Q: What chemical problem does this site on the serine/threonine-protein kinase RsbW from Paracoccus pose?

A: It mixes hydrophobic side chains with acidic ones, mostly on helices. A binder has to cover greasy surface without stranding nearby carboxylates away from water or a polar partner.

Q: The target sequence is: MSRTEFTIRATLEEVDGLSRSLADLARPCLPAEKLVGLEIAVAEALNNVVLHGYKGREGTISAALVIRDAAVTVEIRDRGQRVPEGALAAARSLDDLDPLVESGRGLGLIAGLSDRLDYDSGPDGNRLTLEFDRQDAAA

The starting design, a 63-residue minibinder, is: NDRREQLEEQLRIVEYLIRILEDAIDAQRRNGGHKGKKSDRFYRKILRILKKRQKRIKRALRQ

What kind of evidence do we have?

A: All structures and binding outcomes here are computational predictions, and none has been measured. Each step mutates the best design so far and is compared with it.

Q: What happens with binder mutations I20->Y in helix 1 and Y43->L and I49->E in helix 2?

A: The design ranks far worse. Originally, I20 rests against target E39 and I40, Y43 against target E33 and V36, and I49 against target L97. The variant cannot be placed reliably, so there are no new contacts to identify the cause.

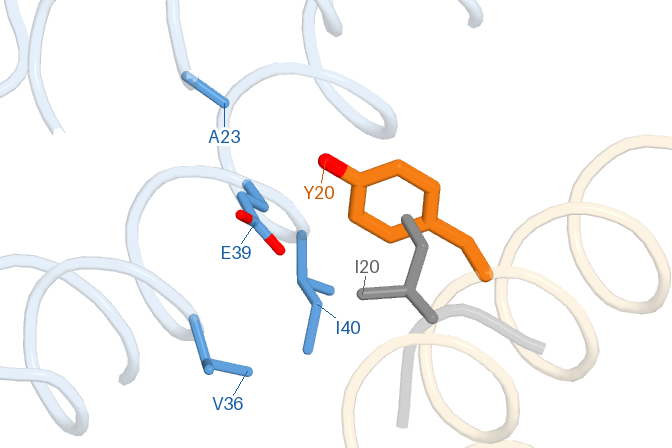
Binder I20->Y, with the old side chain gray, the new one orange, and target residues including V36, E39 and I40 blue. Here and below, any dashes link polar atoms that lie close in one sampled model; the text goes by what most predictions agree on, which may be fewer bonds.

Q: What about Y16->G and L17->Q in helix 1?

A: The predicted effect is strongly negative. Y16 grazes target D16, S19, E39 and A43, whereas glycine holds no lasting contact. Q17 only brushes target I40, where leucine packs. The binder shifts, and its I20 and I49 lose target I40 and L97 respectively. Glycine may weaken the helix, and glutamine may be too polar here.

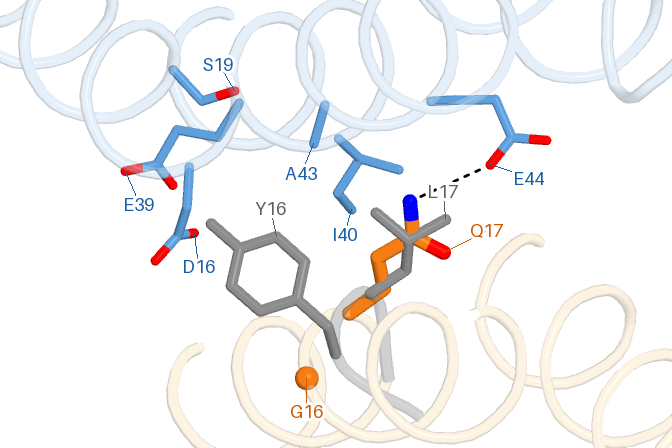
Y16->G and L17->Q near target D16, E39, I40 and A43.

Q: And I13->L with K45->R and I46->L?

A: The rank is about the same, so the starting design stays. L13 keeps target N47 but loses L51. R45 forms a salt bridge to target D96, replacing faint lysine contacts, and L46 adds target L109 to L113. Binder L17 also reaches target E44. Gains and losses from these conservative swaps may cancel.

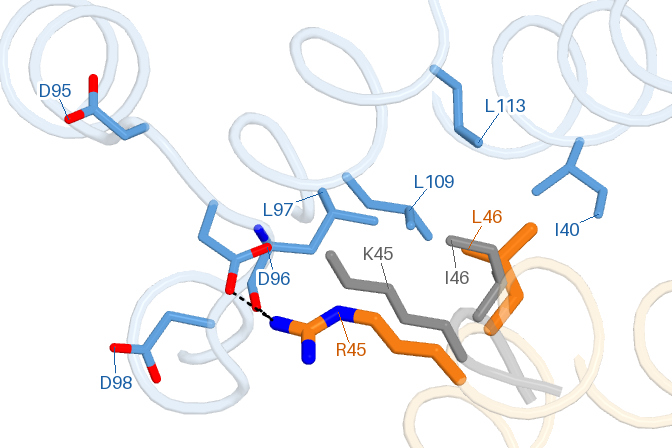
K45->R and I46->L with target D96, L109 and L113.

Q: What does R53->M in helix 2 do alone?

A: It ranks far lower. Arginine forms a salt bridge with target E44, while neutral methionine lies against target P99 instead. Binder I20 also loses its packing on target E39 and I40, suggesting that the charge pair helps seat both helices.

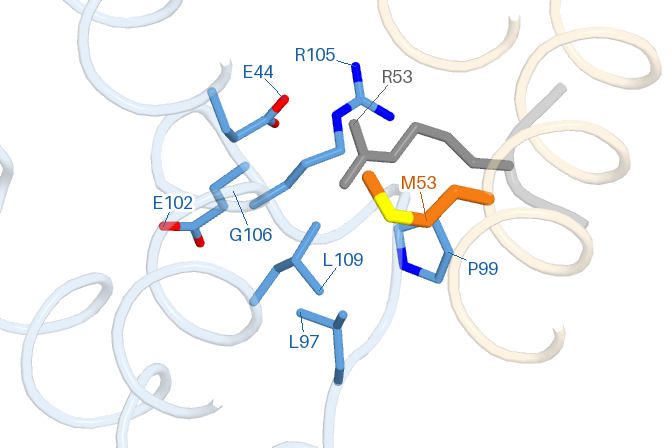
R53->M among target E44, P99 and E102.

Q: How do Q6->D and I20->V fare?

A: The pair is far inferior by the score. Position 6 trades a faint contact with target H52 for one with L12. V20 keeps target E39 but loses I40, while binder Y16 gains target R20. Either the lost packing or an added negative charge near an acidic target could matter; this step cannot separate them.

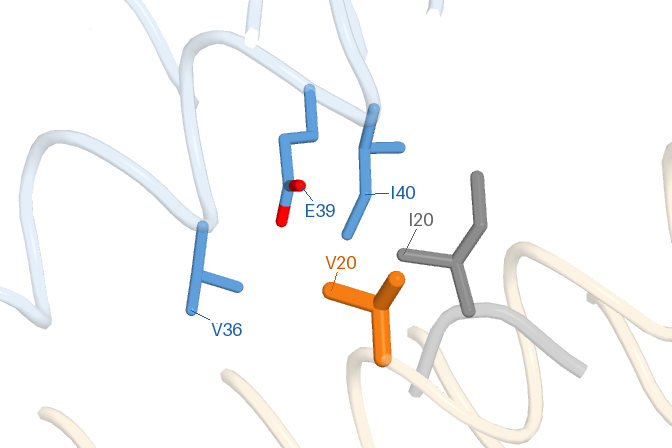
I20->V beside target V36, E39 and I40.

Q: What follows from I13->N and K52->F?

A: The design ranks worse. N13 keeps target N47 and exchanges L51 for L12. F52 settles against target P99 and L100, which lysine only skims, and binder F42 gains target L94. The extra packing does not explain the decline, though asparagine's poor helix propensity might contribute.

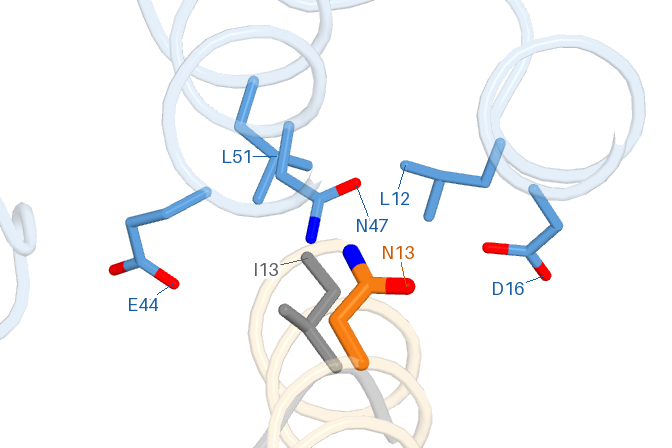
I13->N with target L12, N47 and L51.

Q: Suppose helix 2 takes I49->V, R53->H and R56->Q?

A: That ranks much lower. Beforehand, I49 touches target L97, R53 pairs with target E44, and R56 lies just within reach of target E102. No dependable arrangement emerges afterward. Removing two positive charges facing glutamates is a plausible cost, consistent with R53->M.

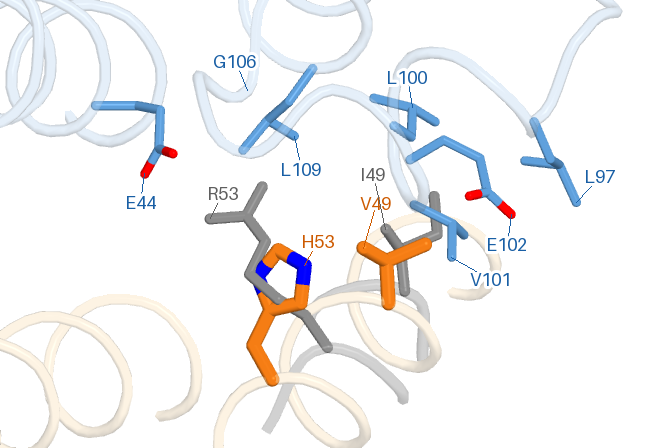
I49->V and R53->H near target E44, L97 and E102.

Q: And A24->I, I49->H and R56->N?

A: The predicted effect is large and negative. A24 and R56 originally make marginal contacts with target V36 and E102, and I49 meets target L97. The variant's placement is uncertain, so crowding at 24, polarity at 49 and lost charge at 56 remain guesses.

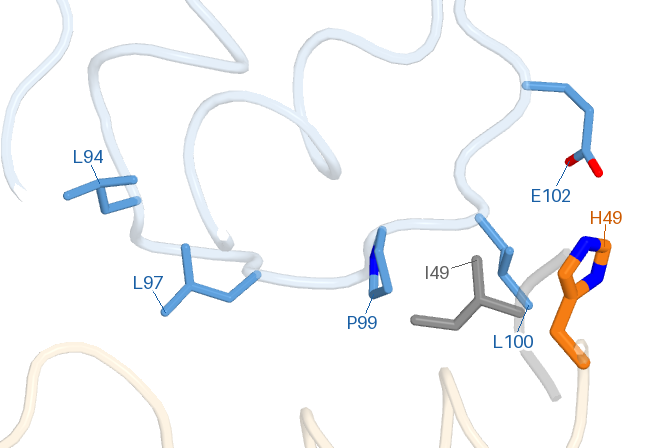
I49->H near target L97, P99 and L100.

Q: What about E9->L and L17->F in helix 1?

A: Together they rank far worse. E9 starts against target L12 and L17 against target I40, but the new complex is too uncertain to read. A rigid aromatic ring may fit poorly at 17, although its effect is not isolated.

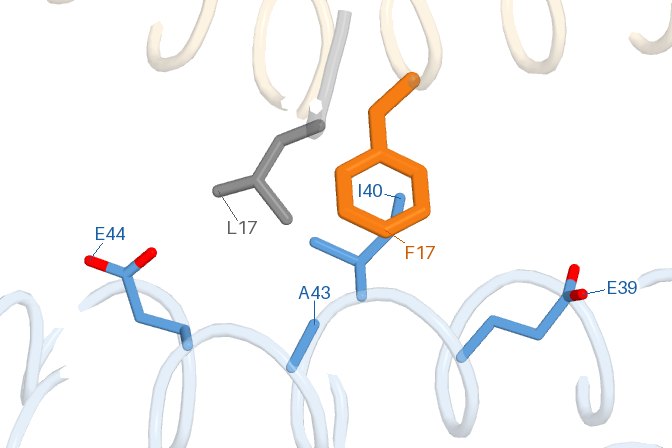
L17->F beside target I40, A43 and E44.

Q: What comes of E9->I, R12->H and Y43->F?

A: This ranks better and becomes the best design so far, carrying all three forward. I9 meets target L12 as glutamate does, but offers it a hydrocarbon partner. H12 lightly touches target D16, where arginine has no stable contact. F43 retains target E33 and V36 without tyrosine's hydroxyl. Better hydrophobic matching may help, but no single mutation can take the credit.

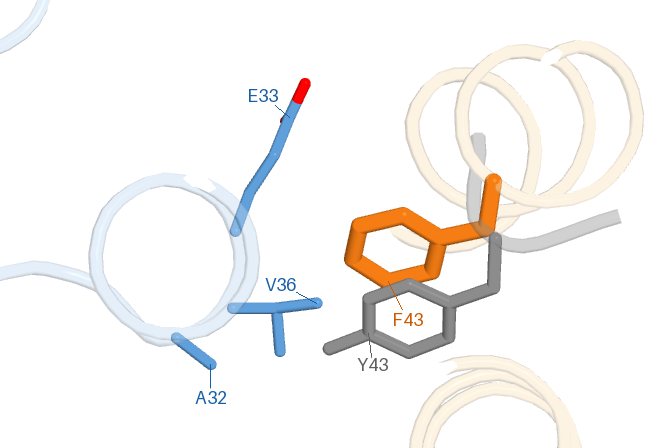
Y43->F with target A32, E33 and V36.

Q: From there, what do L17->V, L21->V and I49->M do?

A: They make the design far inferior by the score. Both valines still meet target I40, but M49 only grazes target L109, whereas I49 now covers target L97 and P99. Binder H12 gains target L12, while binder Y16 loses a hydrogen bond to target E39. The losses may loosen both helices' fit.

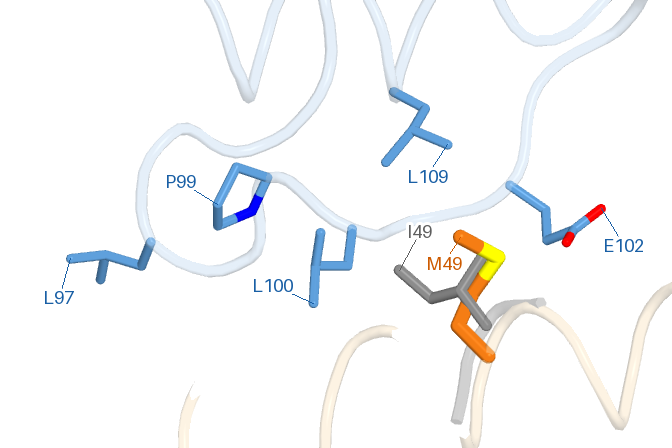
I49->M among target L97, P99 and L109.

Q: How about I20->T with K45->N?

A: The variant ranks far lower. T20 retains target E39 but loses I40. In the best design so far, K45 makes a hydrogen bond to the backbone of target L94 and a salt bridge with D95. Shorter, neutral asparagine keeps neither, and the binder moves. Either mutation could be responsible.

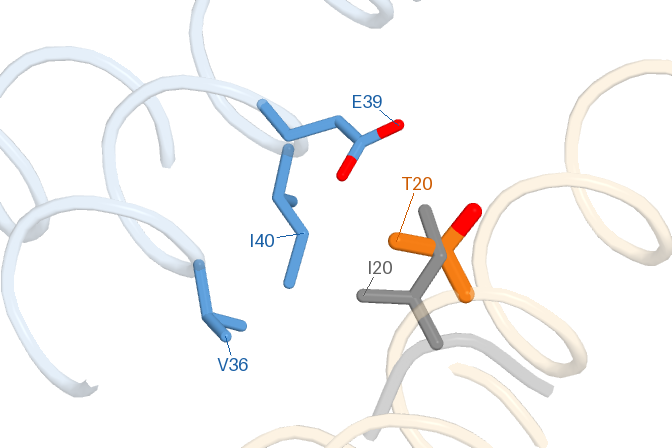
I20->T beside target V36, E39 and I40.

Q: And H12->N, S39->H and F43->R?

A: Their predicted effect is sharply negative. Before the change, H12 brushes target D16, S39 hydrogen-bonds to target E33, and F43 lies across target E33 and V36. The variant has no trustworthy placement. Arginine might seem suited to a nearby glutamate, but it may be a poor substitute for the ring's flat packing surface.

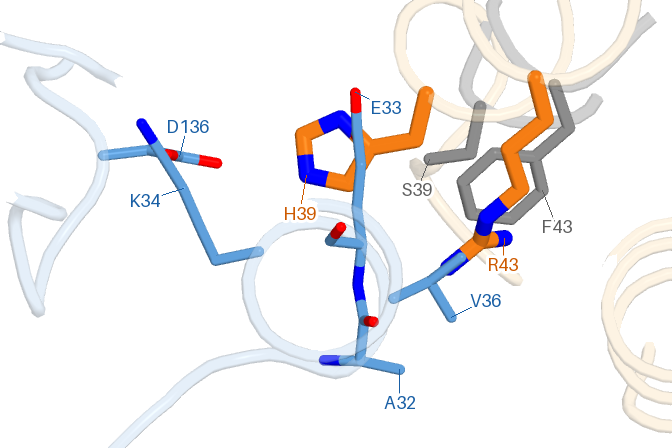
S39->H and F43->R, laid onto the earlier design's pose, near target E33 and V36.

Q: What does R53->M do in this background?

A: It again ranks far worse. Here arginine bridges both target E44 and E102, while methionine finds no lasting partner. Binder R56 loses its own salt bridge to E102 as well. Two isolated comparisons now support a need for arginine's charge and reach at 53.

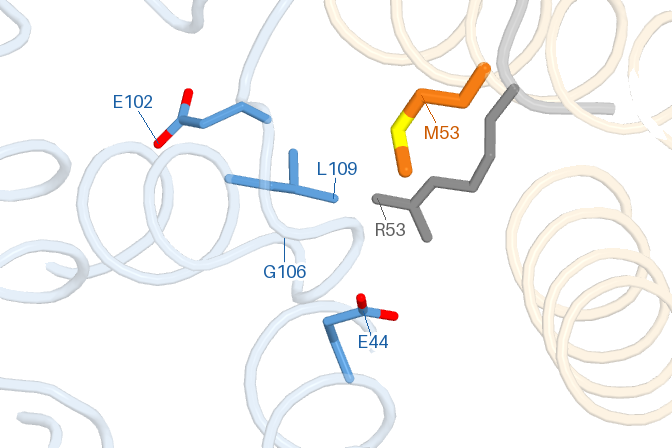
R53->M with target E44, E102, G106 and L109.

Q: What about I46->N alone, in helix 2?

A: It is much inferior by the score. Isoleucine nestles among target L94, L109 and L113. Asparagine keeps only L109, and binder I49 loses target P99. Leucine side chains offer an amide no hydrogen bonds, so this patch probably needs a hydrophobic partner.

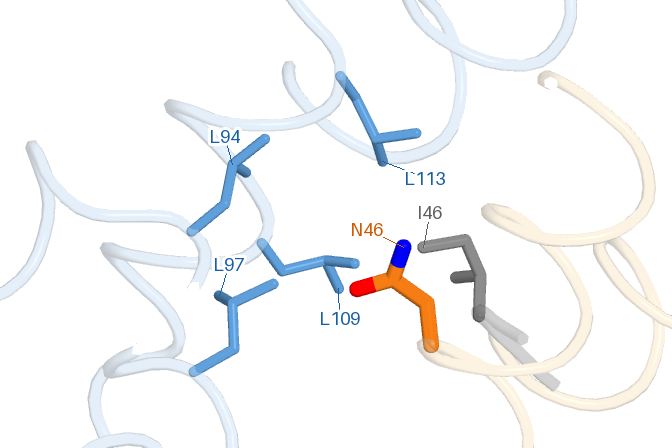
I46->N among target L94, L109 and L113.

Q: How do S39->F, K45->M and I49->Y compare?

A: They rank far lower. F39 replaces a hydrogen bond to target E33 with packing. M45 gives up lysine's polar links to target L94 and D95 and merely skims L97. Y49 moves from target L97 and P99 to L100 and L109. The binder shifts, and its F42 loses target E33. Added hydrophobic surface apparently does not repay the lost interactions.

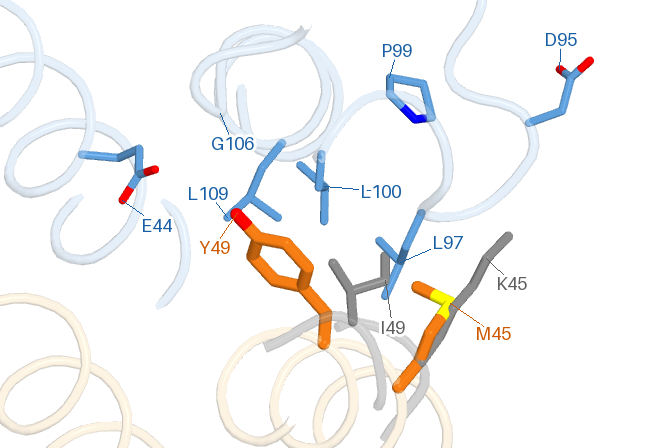
K45->M and I49->Y near target D95, L97, L100 and L109.

Q: What happens with I13->A and L17->M in helix 1?

A: The design ranks higher, and both mutations are carried forward. A13 still touches target N47. M17 extends leucine's contact with target I40 to A43 and E44. Binder H12 now packs against target L12 and D16 and hydrogen-bonds to D16. A small residue one turn from a flexible one may let the helix settle more snugly, though their contributions are not separated.

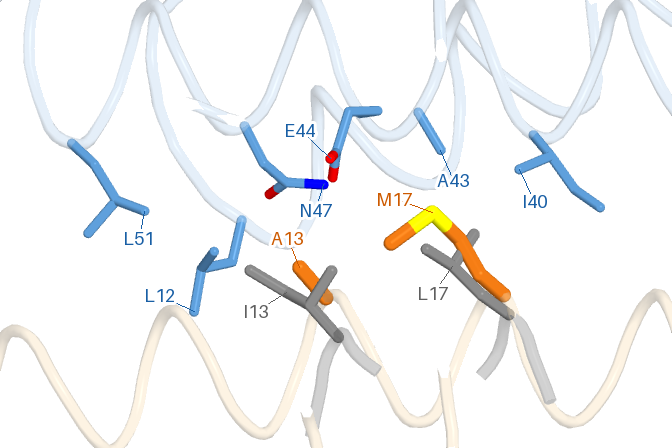
I13->A and L17->M with target I40, A43, E44 and N47.

Q: And A13->P?

A: The rank is essentially unchanged, and alanine stays. Both residues touch target N47. Proline usually disrupts helices because it lacks a backbone amide hydrogen, and the preserved contact does not fully explain why it is tolerated here.

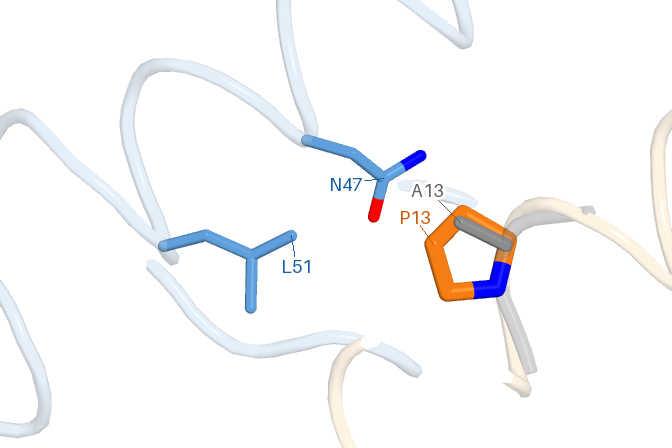
A13->P beside target N47 and L51.

Q: What does I20->V do on its own?

A: The predicted effect is positive, and valine is kept. Like isoleucine, it contacts target E39 and I40. Binder Y16 gains packing on target E39 and a hydrogen bond to the backbone of target R20, perhaps because the smaller neighbor leaves room. The earlier decline with I20->V may therefore reflect Q6->D or the different surrounding residues.

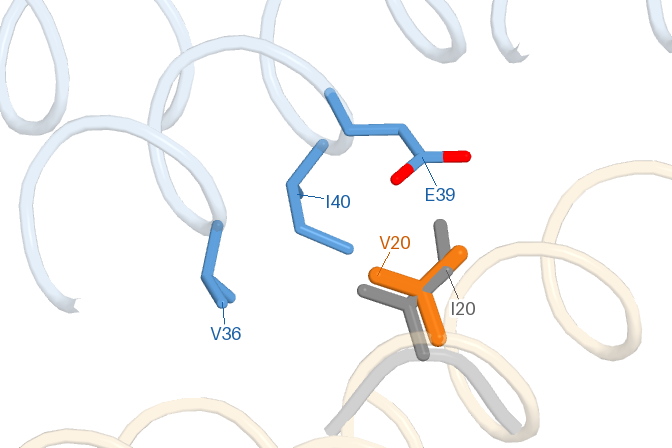
I20->V against target V36, E39 and I40.

Q: Which design is best overall?

A: The one carrying E9->I, R12->H, I13->A, L17->M, I20->V and Y43->F. It ranks far better than the start, and its interface is predicted with confidence.

Its sequence is: NDRREQLEIQLHAVEYMIRVLEDAIDAQRRNGGHKGKKSDRFFRKILRILKKRQKRIKRALRQ

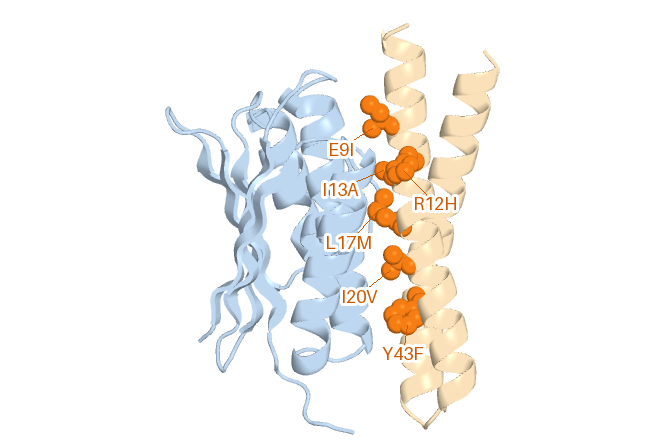
The whole final complex, with the target pale blue, the binder pale orange, and side chains that differ from the start as orange spheres.

Q: What does this target want from a binder?

A: Along binder helix 1, the predictions favor closely fitted, mostly nonpolar side chains: I9 against target L12 and L51, compact A13 against target N47, flexible M17 across target I40, A43 and E44, and V20 and L21 around target I40. Binder H12 and Y16 combine ring packing with hydrogen bonds to target D16 and E39 respectively.

Along helix 2, they favor aromatic F42 and F43 over target E33, V36 and L113, and an aliphatic residue at 46 facing target L113. They also favor arginine at 53 to pair with target E44 and E102, supported by binder R56.

The clearest things to avoid are removing the charge at binder position 53 and putting a polar residue at 46. Evidence from combined mutations also argues, less firmly, against polar or aromatic residues at 17 and 20, neutral residues at 45, and replacing I49. Overall, predicted binding is best when modest hydrophobic side chains cover the greasy patches and the neighboring carboxylates have charged or hydrogen-bonding partners.